# A minibinder against a bacterial VapC toxin

The starting design is a 65-residue helical minibinder that lays its second and third helices against a largely helical surface of its target, a bacterial VapC family toxin from a type II toxin-antitoxin system.

Target: MPEIFVDTVAWIALVNTRDSLHEKAKEVFANLRRRNYQFVTTEFVFLEFANALSAPDFRAKAAIFIEGLRKSAEIEIIPASSELFRLGFELYKNRSDKEWSIVDCISFIVMEEMKISEAFTEDHHFEQAGFIKLL

Starting binder: SDEEILEEFAREAYRVVREEGYEALFKLVEKYKEKYFPGRESLVYSALLDILVGIDGEDILKAEQ

The two are predicted to dock like this:
């Protein structure tokens, strides 16, 4: 079963129908679902997503979206852990030449460990890290 | 059929969001899980994601109006 990593920007683009990337994200998501992709993400990504959508007007939609993702068979959510934080932080610390956030670094660790080459994101940092960007 | 039930779920979901808001949608999801899809809850959550994203072409933000 093919796997793709989903970054924060893609989740935001999917749930917010007014996002400039919404229509493209919707098309990519639908295509990947038809092709039986497993969608992989992390609780650190969800933390970032929820923080971005903290406004009262959007909070309830963000909450039920996360609940839907958590309970969908096609979505795998890697739990937050001290180990993942530690590994991501080491990468963050060792690549002072990059603008990669710590969440990006954790995502890269997960992708390397699971041998996932494709990322559902428009963030060019994933290309810099050697991954294939689909948004 | 499952398809007919999930189509009704979508129609109710759009109405509930429009009239009561997203908080009420949690309750609708629980209803369909328990009554129509016991042991097969992933079908409801897959349909929920389609609704929230607008994959079927219906703009969920319009339902909020």
């Amino acid at each position: 079963m093919p796997e793709i990593f989903v970054d924060t920007v893609a989740w935001i683009a999917l749930v917010n129908t007014r996002d400039s990337l919404h229509e493209k994200a919707k098309e990519v998501f639908a295509n990947l679902r038809r092709r039986n992709y497993q969608f992989v993400t992390t609780e650190f990504v969800f933390l970032e997503f929820a923080n971005a959508l903290s406004a009262p007007d959007f909070r309830a939609k963000a909450a039920i979206f996360i609940e839907g993702l958590r309970k969908s068979a096609e979505i795998e959510i890697i739990p937050a852990s001290s180990e993942l934080f530690r590994l991501g932080f080491e990468l963050y610390k060792n690549r002072s030449d990059k603008e990669w956030s710590i969440v990006d670094c954790i995502s890269f660790i997960v992708m390397e460990e699971m041998k996932i080459s494709e990322a559902f994101t428009e963030d060019h940092h994933f290309e810099q890290a050697g991954f294939i960007k689909l948004l | 059929s499952d398809e007919e039930i999930l189509e009704e779920f979508a129609r109710e979901a759009y109405r509930v969001v429009r009239e009561e808001g997203y908080e009420a949608l949690f309750k609708l999801v629980e209803k369909y899980k328990e009554k129509y899809f016991p042991g097969r809850e992933s079908l409801v959550y897959s349909a929920l994601l389609d609704i929230l994203v607008g994959i079927d072409g219906e703009d969920i933000l319009k339902a909020e109006q």

The binder's Y22, E23, L25 and F26 rest on the target's stretch from A60 to I64. Binder Y45, L48, L49, L52 and V53 cover a patch including target L14, I64, F65, G68 and L69, while binder D50 forms a salt bridge with target R33.

All structures and binding changes here are computed, and none is confirmed by measurement. Each candidate makes substitutions in the baseline, the best binder so far, and is compared with it.

## Candidate 1: F26W, D50L, I55F

Do these substitutions help or harm binding?

Prediction: They help. Binder W26 keeps target A63 and I64 and extends to E67. Binder L50 trades the salt bridge for packing against target F29 and R33, while binder F55 keeps target K26 and exchanges F29 for A30. Burying more nonpolar surface may explain the gain, though no substitution is tested alone. This becomes the baseline.

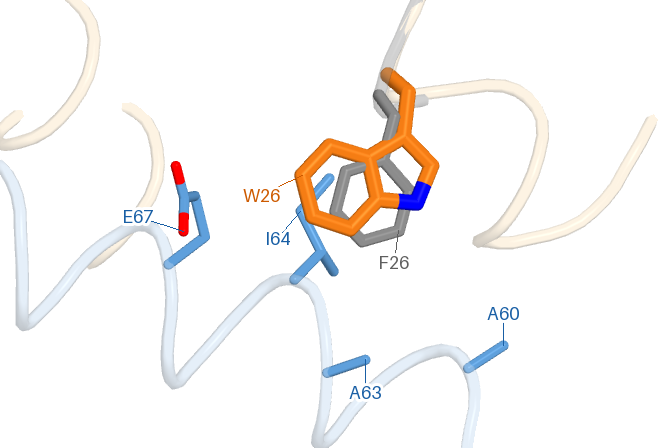
F26W near target A63, I64 and E67, with the old side chain gray, the new one orange and target residues blue. The close-ups each come from a single predicted structure, whose polar contacts are dashed; only those that persist from model to model count as bonds in the text.

## Candidate 2: L49I, V53E, E64D

What does this trio do to affinity?

Prediction: It lowers it sharply. Binder I49 loses target F65 and I75. Binder E53 gains a salt bridge to target R33 but gives up K26 and F65, and the shorter binder D64 loses its own bridge to R33. Reduced cover of the nonpolar patch is a plausible cost. The baseline stays.

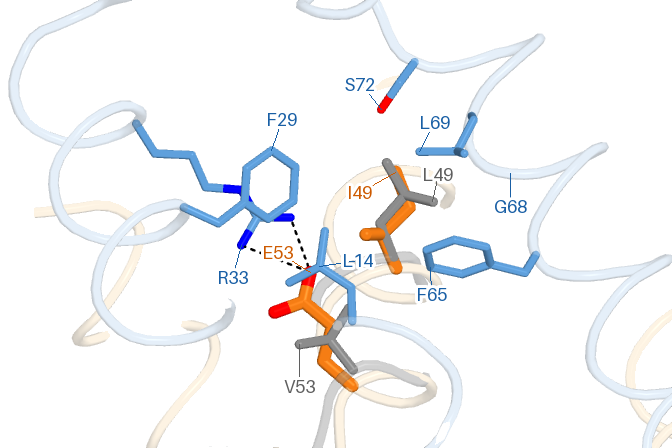
L49I and V53E near target L14, F29, R33 and F65.

## Candidate 3: V29K, S46Y, L50R, V53T

Does the binder now hold the target more or less avidly?

Prediction: Far less avidly, it seems, and no reliable pose emerges. Binder R50 would bring a positive charge toward target R33, and binder T53 a hydroxyl toward nonpolar L14 and F65, but both explanations are conjecture. The candidate is dropped.

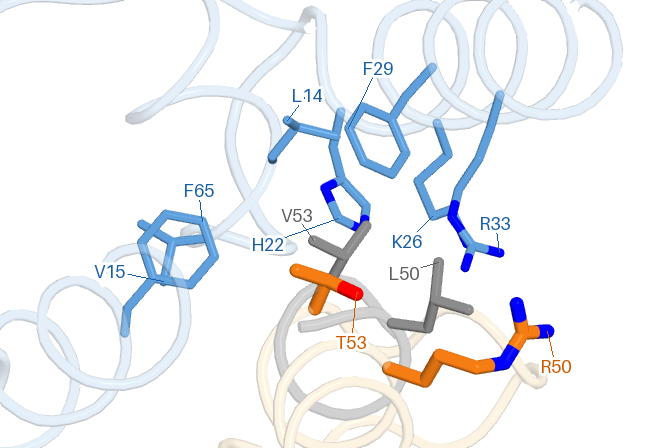
V53T and L50R with target L14, F29, R33 and F65.

## Candidate 4: V29S, Y45E, L48I, A63S

What happens to affinity with these four?

Prediction: It falls steeply, and the binder's placement is uncertain. In the baseline, binder Y45 lies over target G68 and K71, and binder L48 meets target I64. Removing the ring and reshaping the leucine could loosen that fit. None is kept.

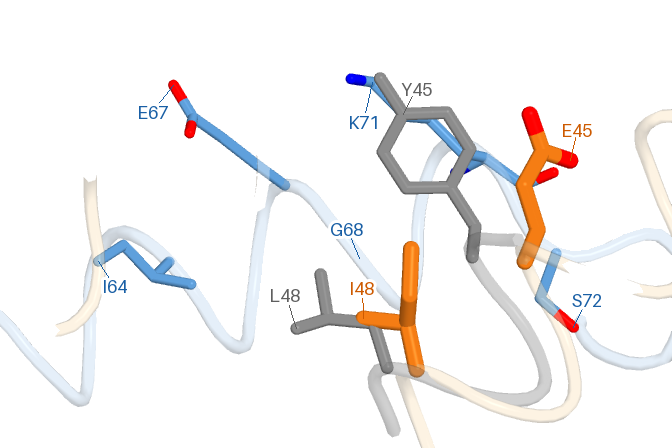
Y45E and L48I with target I64, G68 and K71.

## Candidate 5: Y45F, L52V, K62E, E64A

Is this set harmful or helpful?

Prediction: Harmful, apparently. Binder F45 preserves the tyrosine's contacts and adds target E67. The smaller binder V52, however, loses target I64 and a backbone hydrogen bond to K61, and binder A64 cannot bridge to target R33. Thinner packing at 52 may contribute. The baseline holds.

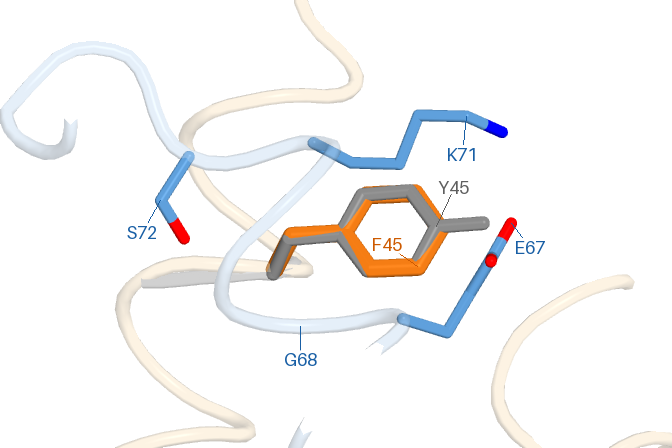
Y45F beside target E67, G68, K71 and S72.

## Candidate 6: E23F, Y45H, V53I

Do these changes help or harm binding?

Prediction: They harm it badly. Binder F23 meets only target A60, as the glutamate does. Binder H45 retains just target K71, and binder I53 swaps target K26 for F29. Binder W26, L49 and L52 also lose contacts, suggesting a subtly disturbed fit. The changes are discarded.

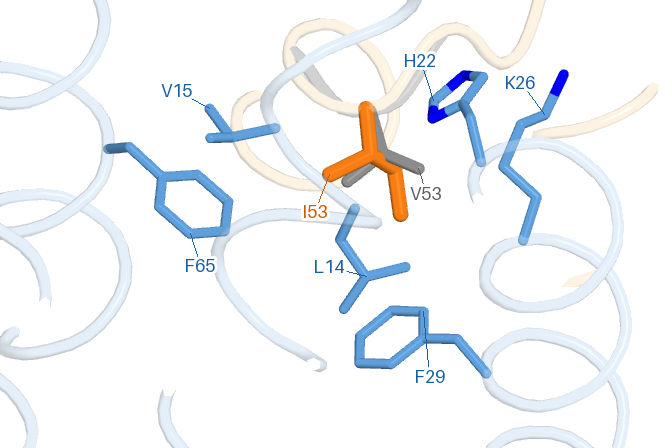
V53I among target L14, K26, F29 and F65.

## Candidate 7: L49R, F55V, K62R

What does this combination do to affinity?

Prediction: It lowers it greatly, leaving no trustworthy pose. Binder L49 normally nestles among target F65, G68, L69 and I75, where burying a charge would probably be costly. Binder V55 also removes the ring that meets target K26 and A30. The baseline stands.

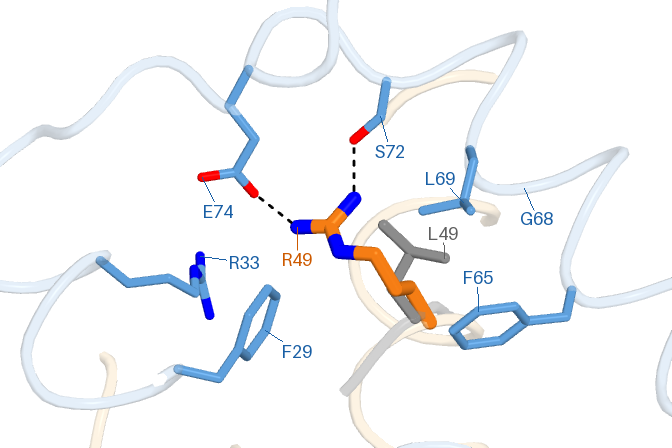
L49R with target F65, G68 and L69.

## Candidate 8: L49F, A63R, E64Y

Is binding more or less avid after these substitutions?

Prediction: Much less avid, it seems. Binder F49 reaches target W11 and F29 but leaves G68 and I75. Binder R63 pairs with target E74 yet sits near the like-charged R33, to which binder Y64 makes no bridge. Binder Y45 and S46 lose hydrogen bonds, perhaps because the bulkier residues displace their helix. Nothing carries forward.

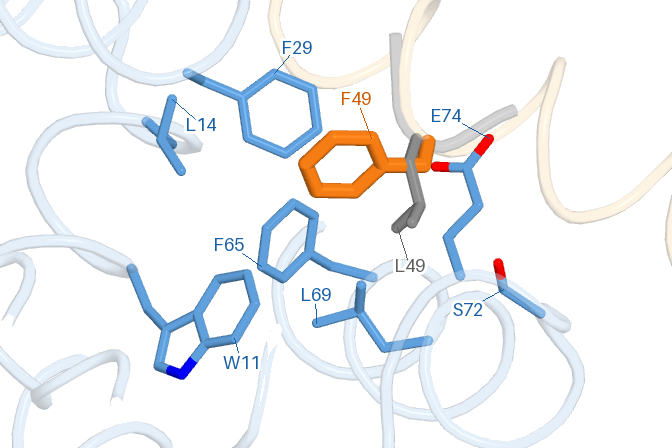
L49F among target W11, F29, F65 and L69.

## Candidate 9: W26F, L49R, A63E

How does affinity respond to these three?

Prediction: It drops heavily, with no dependable pose. Binder position 26 reverts to the smaller ring, and arginine again replaces the leucine facing target F65 and L69. Sharing L49R with candidate 7 casts suspicion on that charge without isolating it. The baseline remains.

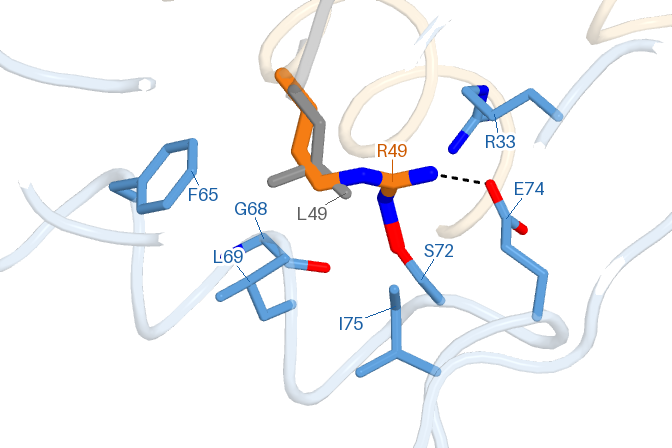
L49R with target F65, L69 and I75.

## Candidate 10: S46W, L50E, K62E

Are these substitutions harmful or helpful?

Prediction: Very harmful, apparently. Binder W46 spreads over target F29, R33, E74 and I75 but forfeits the serine's hydrogen bond to E74. Binder E50 bridges to target R33 and loses F29. Binder Y45, L49 and F55 shed contacts too, so the large ring may crowd the interface. The set is rejected.

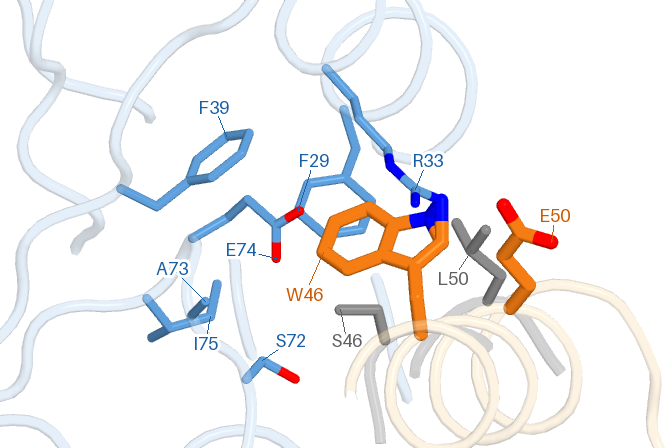
S46W and L50E near target F29, R33, E74 and I75.

## Candidate 11: Y22R, L49A, K62R

Does this trio help or harm binding?

Prediction: It harms it severely, and the complex cannot be modelled with confidence. Binder A49 would leave space beside target F65 and L69, while binder R22 would put a positive charge where tyrosine meets target K61. The baseline is unchanged.

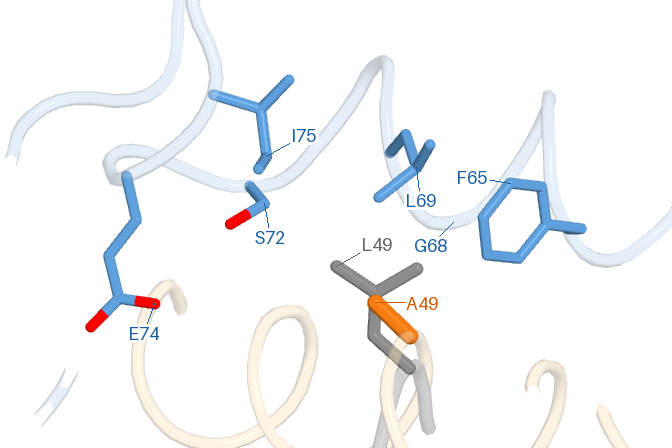
L49A with target F65, G68, L69 and I75.

## Candidate 12: Y14K, I51V, G57E

What do these changes do to affinity?

Prediction: They raise it. None of the three binder positions steadily touches the target, before or after. Elsewhere, binder Y45 loses its backbone hydrogen bond to target S72, and binder L49 loses target I75, so contacts do not explain the gain. An effect on the binder's own fold is possible. This becomes the baseline.

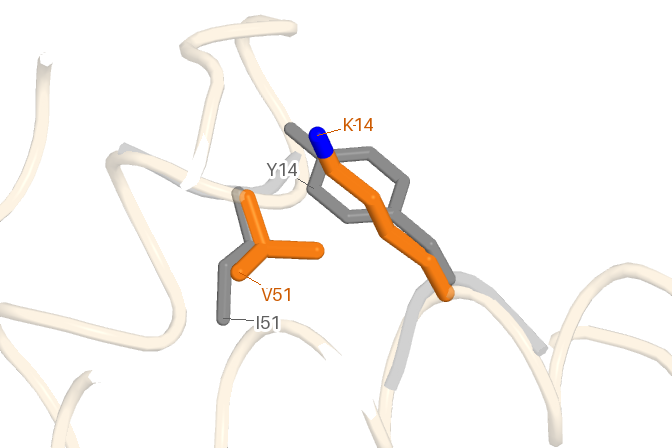
Y14K and I51V, with no target residue close enough to draw.

## Candidate 13: L49F, A63L, E64Y

Does this version bind more or less avidly?

Prediction: Less avidly, it seems. Binder F49 again gains target W11 and F29 at the expense of G68. Binder L63 lies against target A30 and R33, but binder L50 loses R33 and binder Y64 only grazes it. The drop is milder than in candidate 8, possibly because position 63 is uncharged, though the baselines differ. It is not kept.

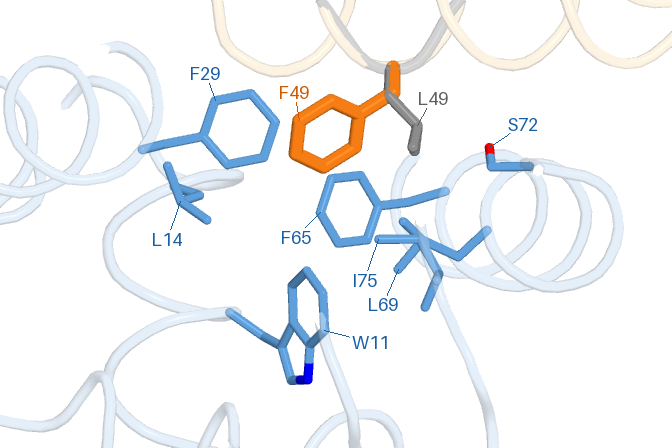
L49F near target W11, F29, F65 and L69.

## Candidate 14: Y22L, L52N, A63V

What becomes of affinity here?

Prediction: It falls a long way, and no credible pose is found. Binder L52 ordinarily fits against target K61, I64 and F65, largely nonpolar surroundings that would offer an asparagine amide few partners. Binder position 22 also loses its ring. The baseline stays.

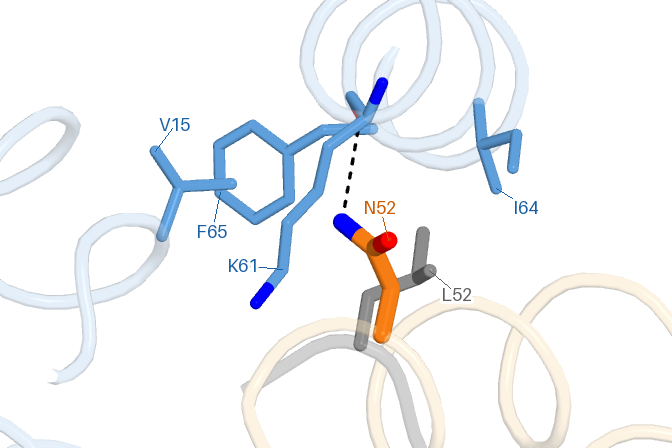
L52N with target K61, I64 and F65.

## Candidate 15: Y22L, Y45A, L48M, V53I

Is this group harmful or helpful?

Prediction: Strongly harmful, apparently. Binder L22 adds target I64, binder M48 keeps it, and binder I53 adds target F29 and F65. Yet binder A45 uncovers target E67 and G68, and binder L25 and W26 lose contacts. New contacts evidently need not compensate for a disrupted fit. The group is discarded.

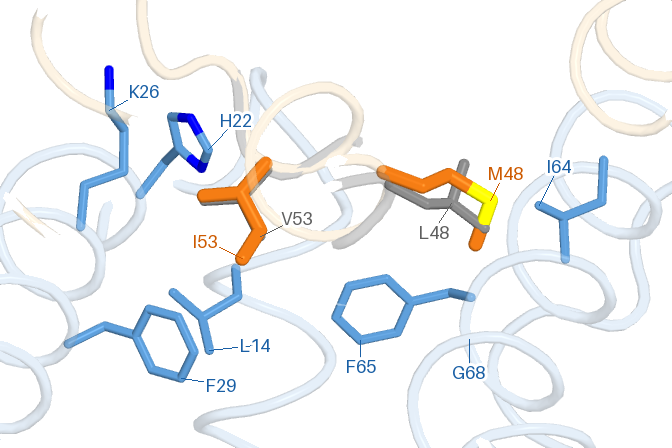
V53I and L48M near target L14, F29, I64 and F65.

## Candidate 16: W26I, S46Y, L50E

Do these three help or harm binding?

Prediction: They harm it greatly. Binder I26 only brushes target I64, abandoning A63 and E67. Binder Y46 leans on target R33 and E74, while binder E50 loses target F29 and hardly reaches R33. The whole binder shifts, plausibly because it loses bulk at 26 and gains it at 46. The baseline holds.

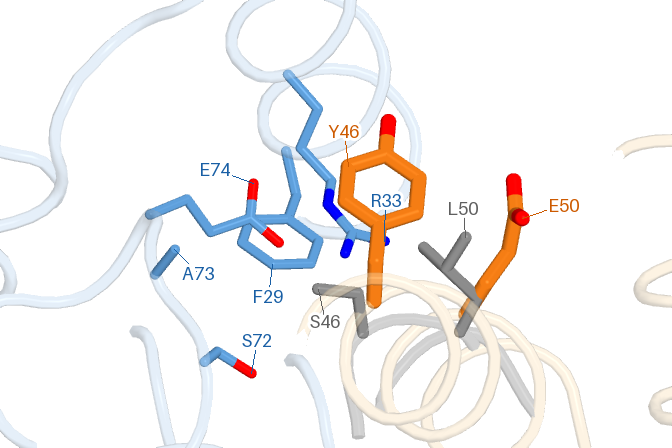
S46Y and L50E near target F29, R33 and E74.

## Candidate 17: E3K, L43I, L61A, E64L

What does this set do to affinity?

Prediction: It raises it. Binder positions 3, 43 and 61 make no lasting target contact in either form. Binder L64 surrenders the salt bridge and merely skims target R33, while binder L49 regains target I75. The bridge thus looks dispensable here, although the contacts leave the gain largely unexplained. This becomes the baseline.

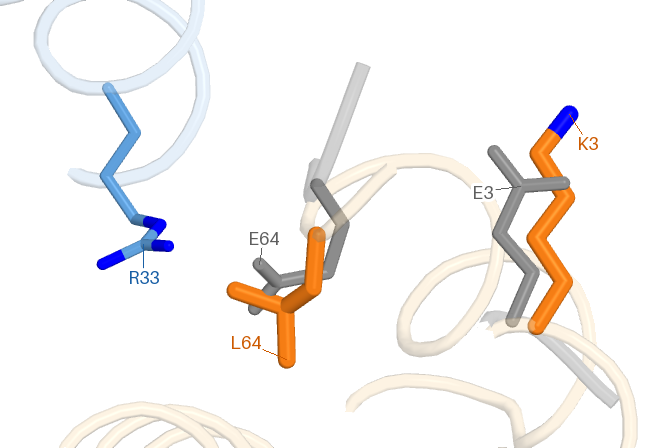
E64L and E3K, with target R33.

## Candidate 18: L25K, S46T, L52M

Is the resulting binding more or less avid?

Prediction: Far less avid, it seems. Binder K25 leaves target I64. Binder T46 hydrogen-bonds to target S72 but no longer to E74, and binder M52 keeps its packing partners but loses the backbone bond to target K61. Weaker cover of I64 and the missing bonds may all contribute. The baseline stands.

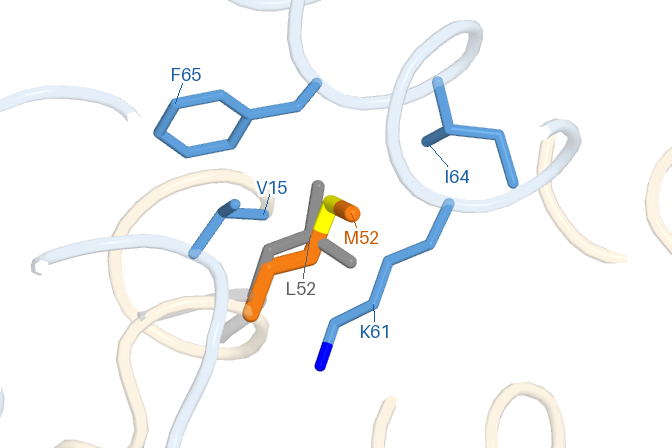
L52M beside target K61, I64 and F65.

## The final design

Candidate 17 is the best overall and is predicted to bind far better than the start, with a confidently modelled interface. It carries E3K, Y14K, F26W, L43I, D50L, I51V, I55F, G57E, L61A and E64L.

Final binder: SDKEILEEFAREAKRVVREEGYEALWKLVEKYKEKYFPGRESIVYSALLLVLVGFDEEDIAKALQ

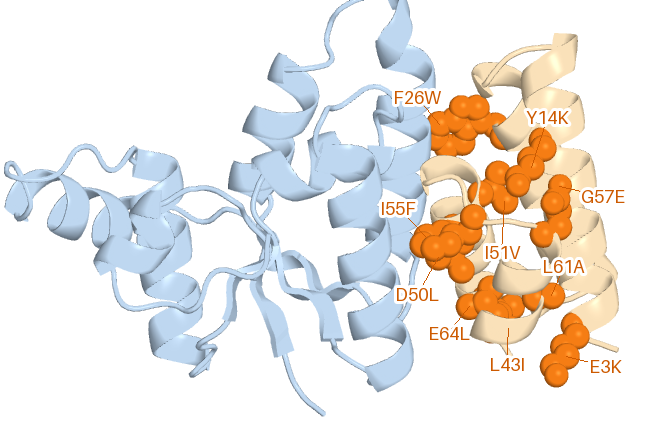
The final complex, with the target pale blue, the binder pale orange and side chains that differ from the start as orange spheres.

## What this target wants

Substitutions always come in groups, so each preference is an inference. The predictions favor a close-fitting nonpolar center: binder leucines at 25, 48, 49 and 52 covering target I64, F65, G68, L69 and I75, with valine at 53 against target L14. Every candidate altering 49, 52 or 53 fares worse, even with similar side chains.

Around that center, they favor binder rings: Y22 on target A60 and K61, W26 along A63, I64 and E67, Y45 over G68 and K71, and F55 by K26 and A30. Binder 46 suits a small serine that hydrogen-bonds to target E74, and binder 50 a leucine against target F29 and R33. Backbone hydrogen bonds link binder S46, L52, V53 and G54 to target S72, K61, H22 and K26, respectively.

The predictions argue against charged or polar side chains in the center, extra bulk at binder 46, and trading nonpolar packing for a salt bridge to target R33.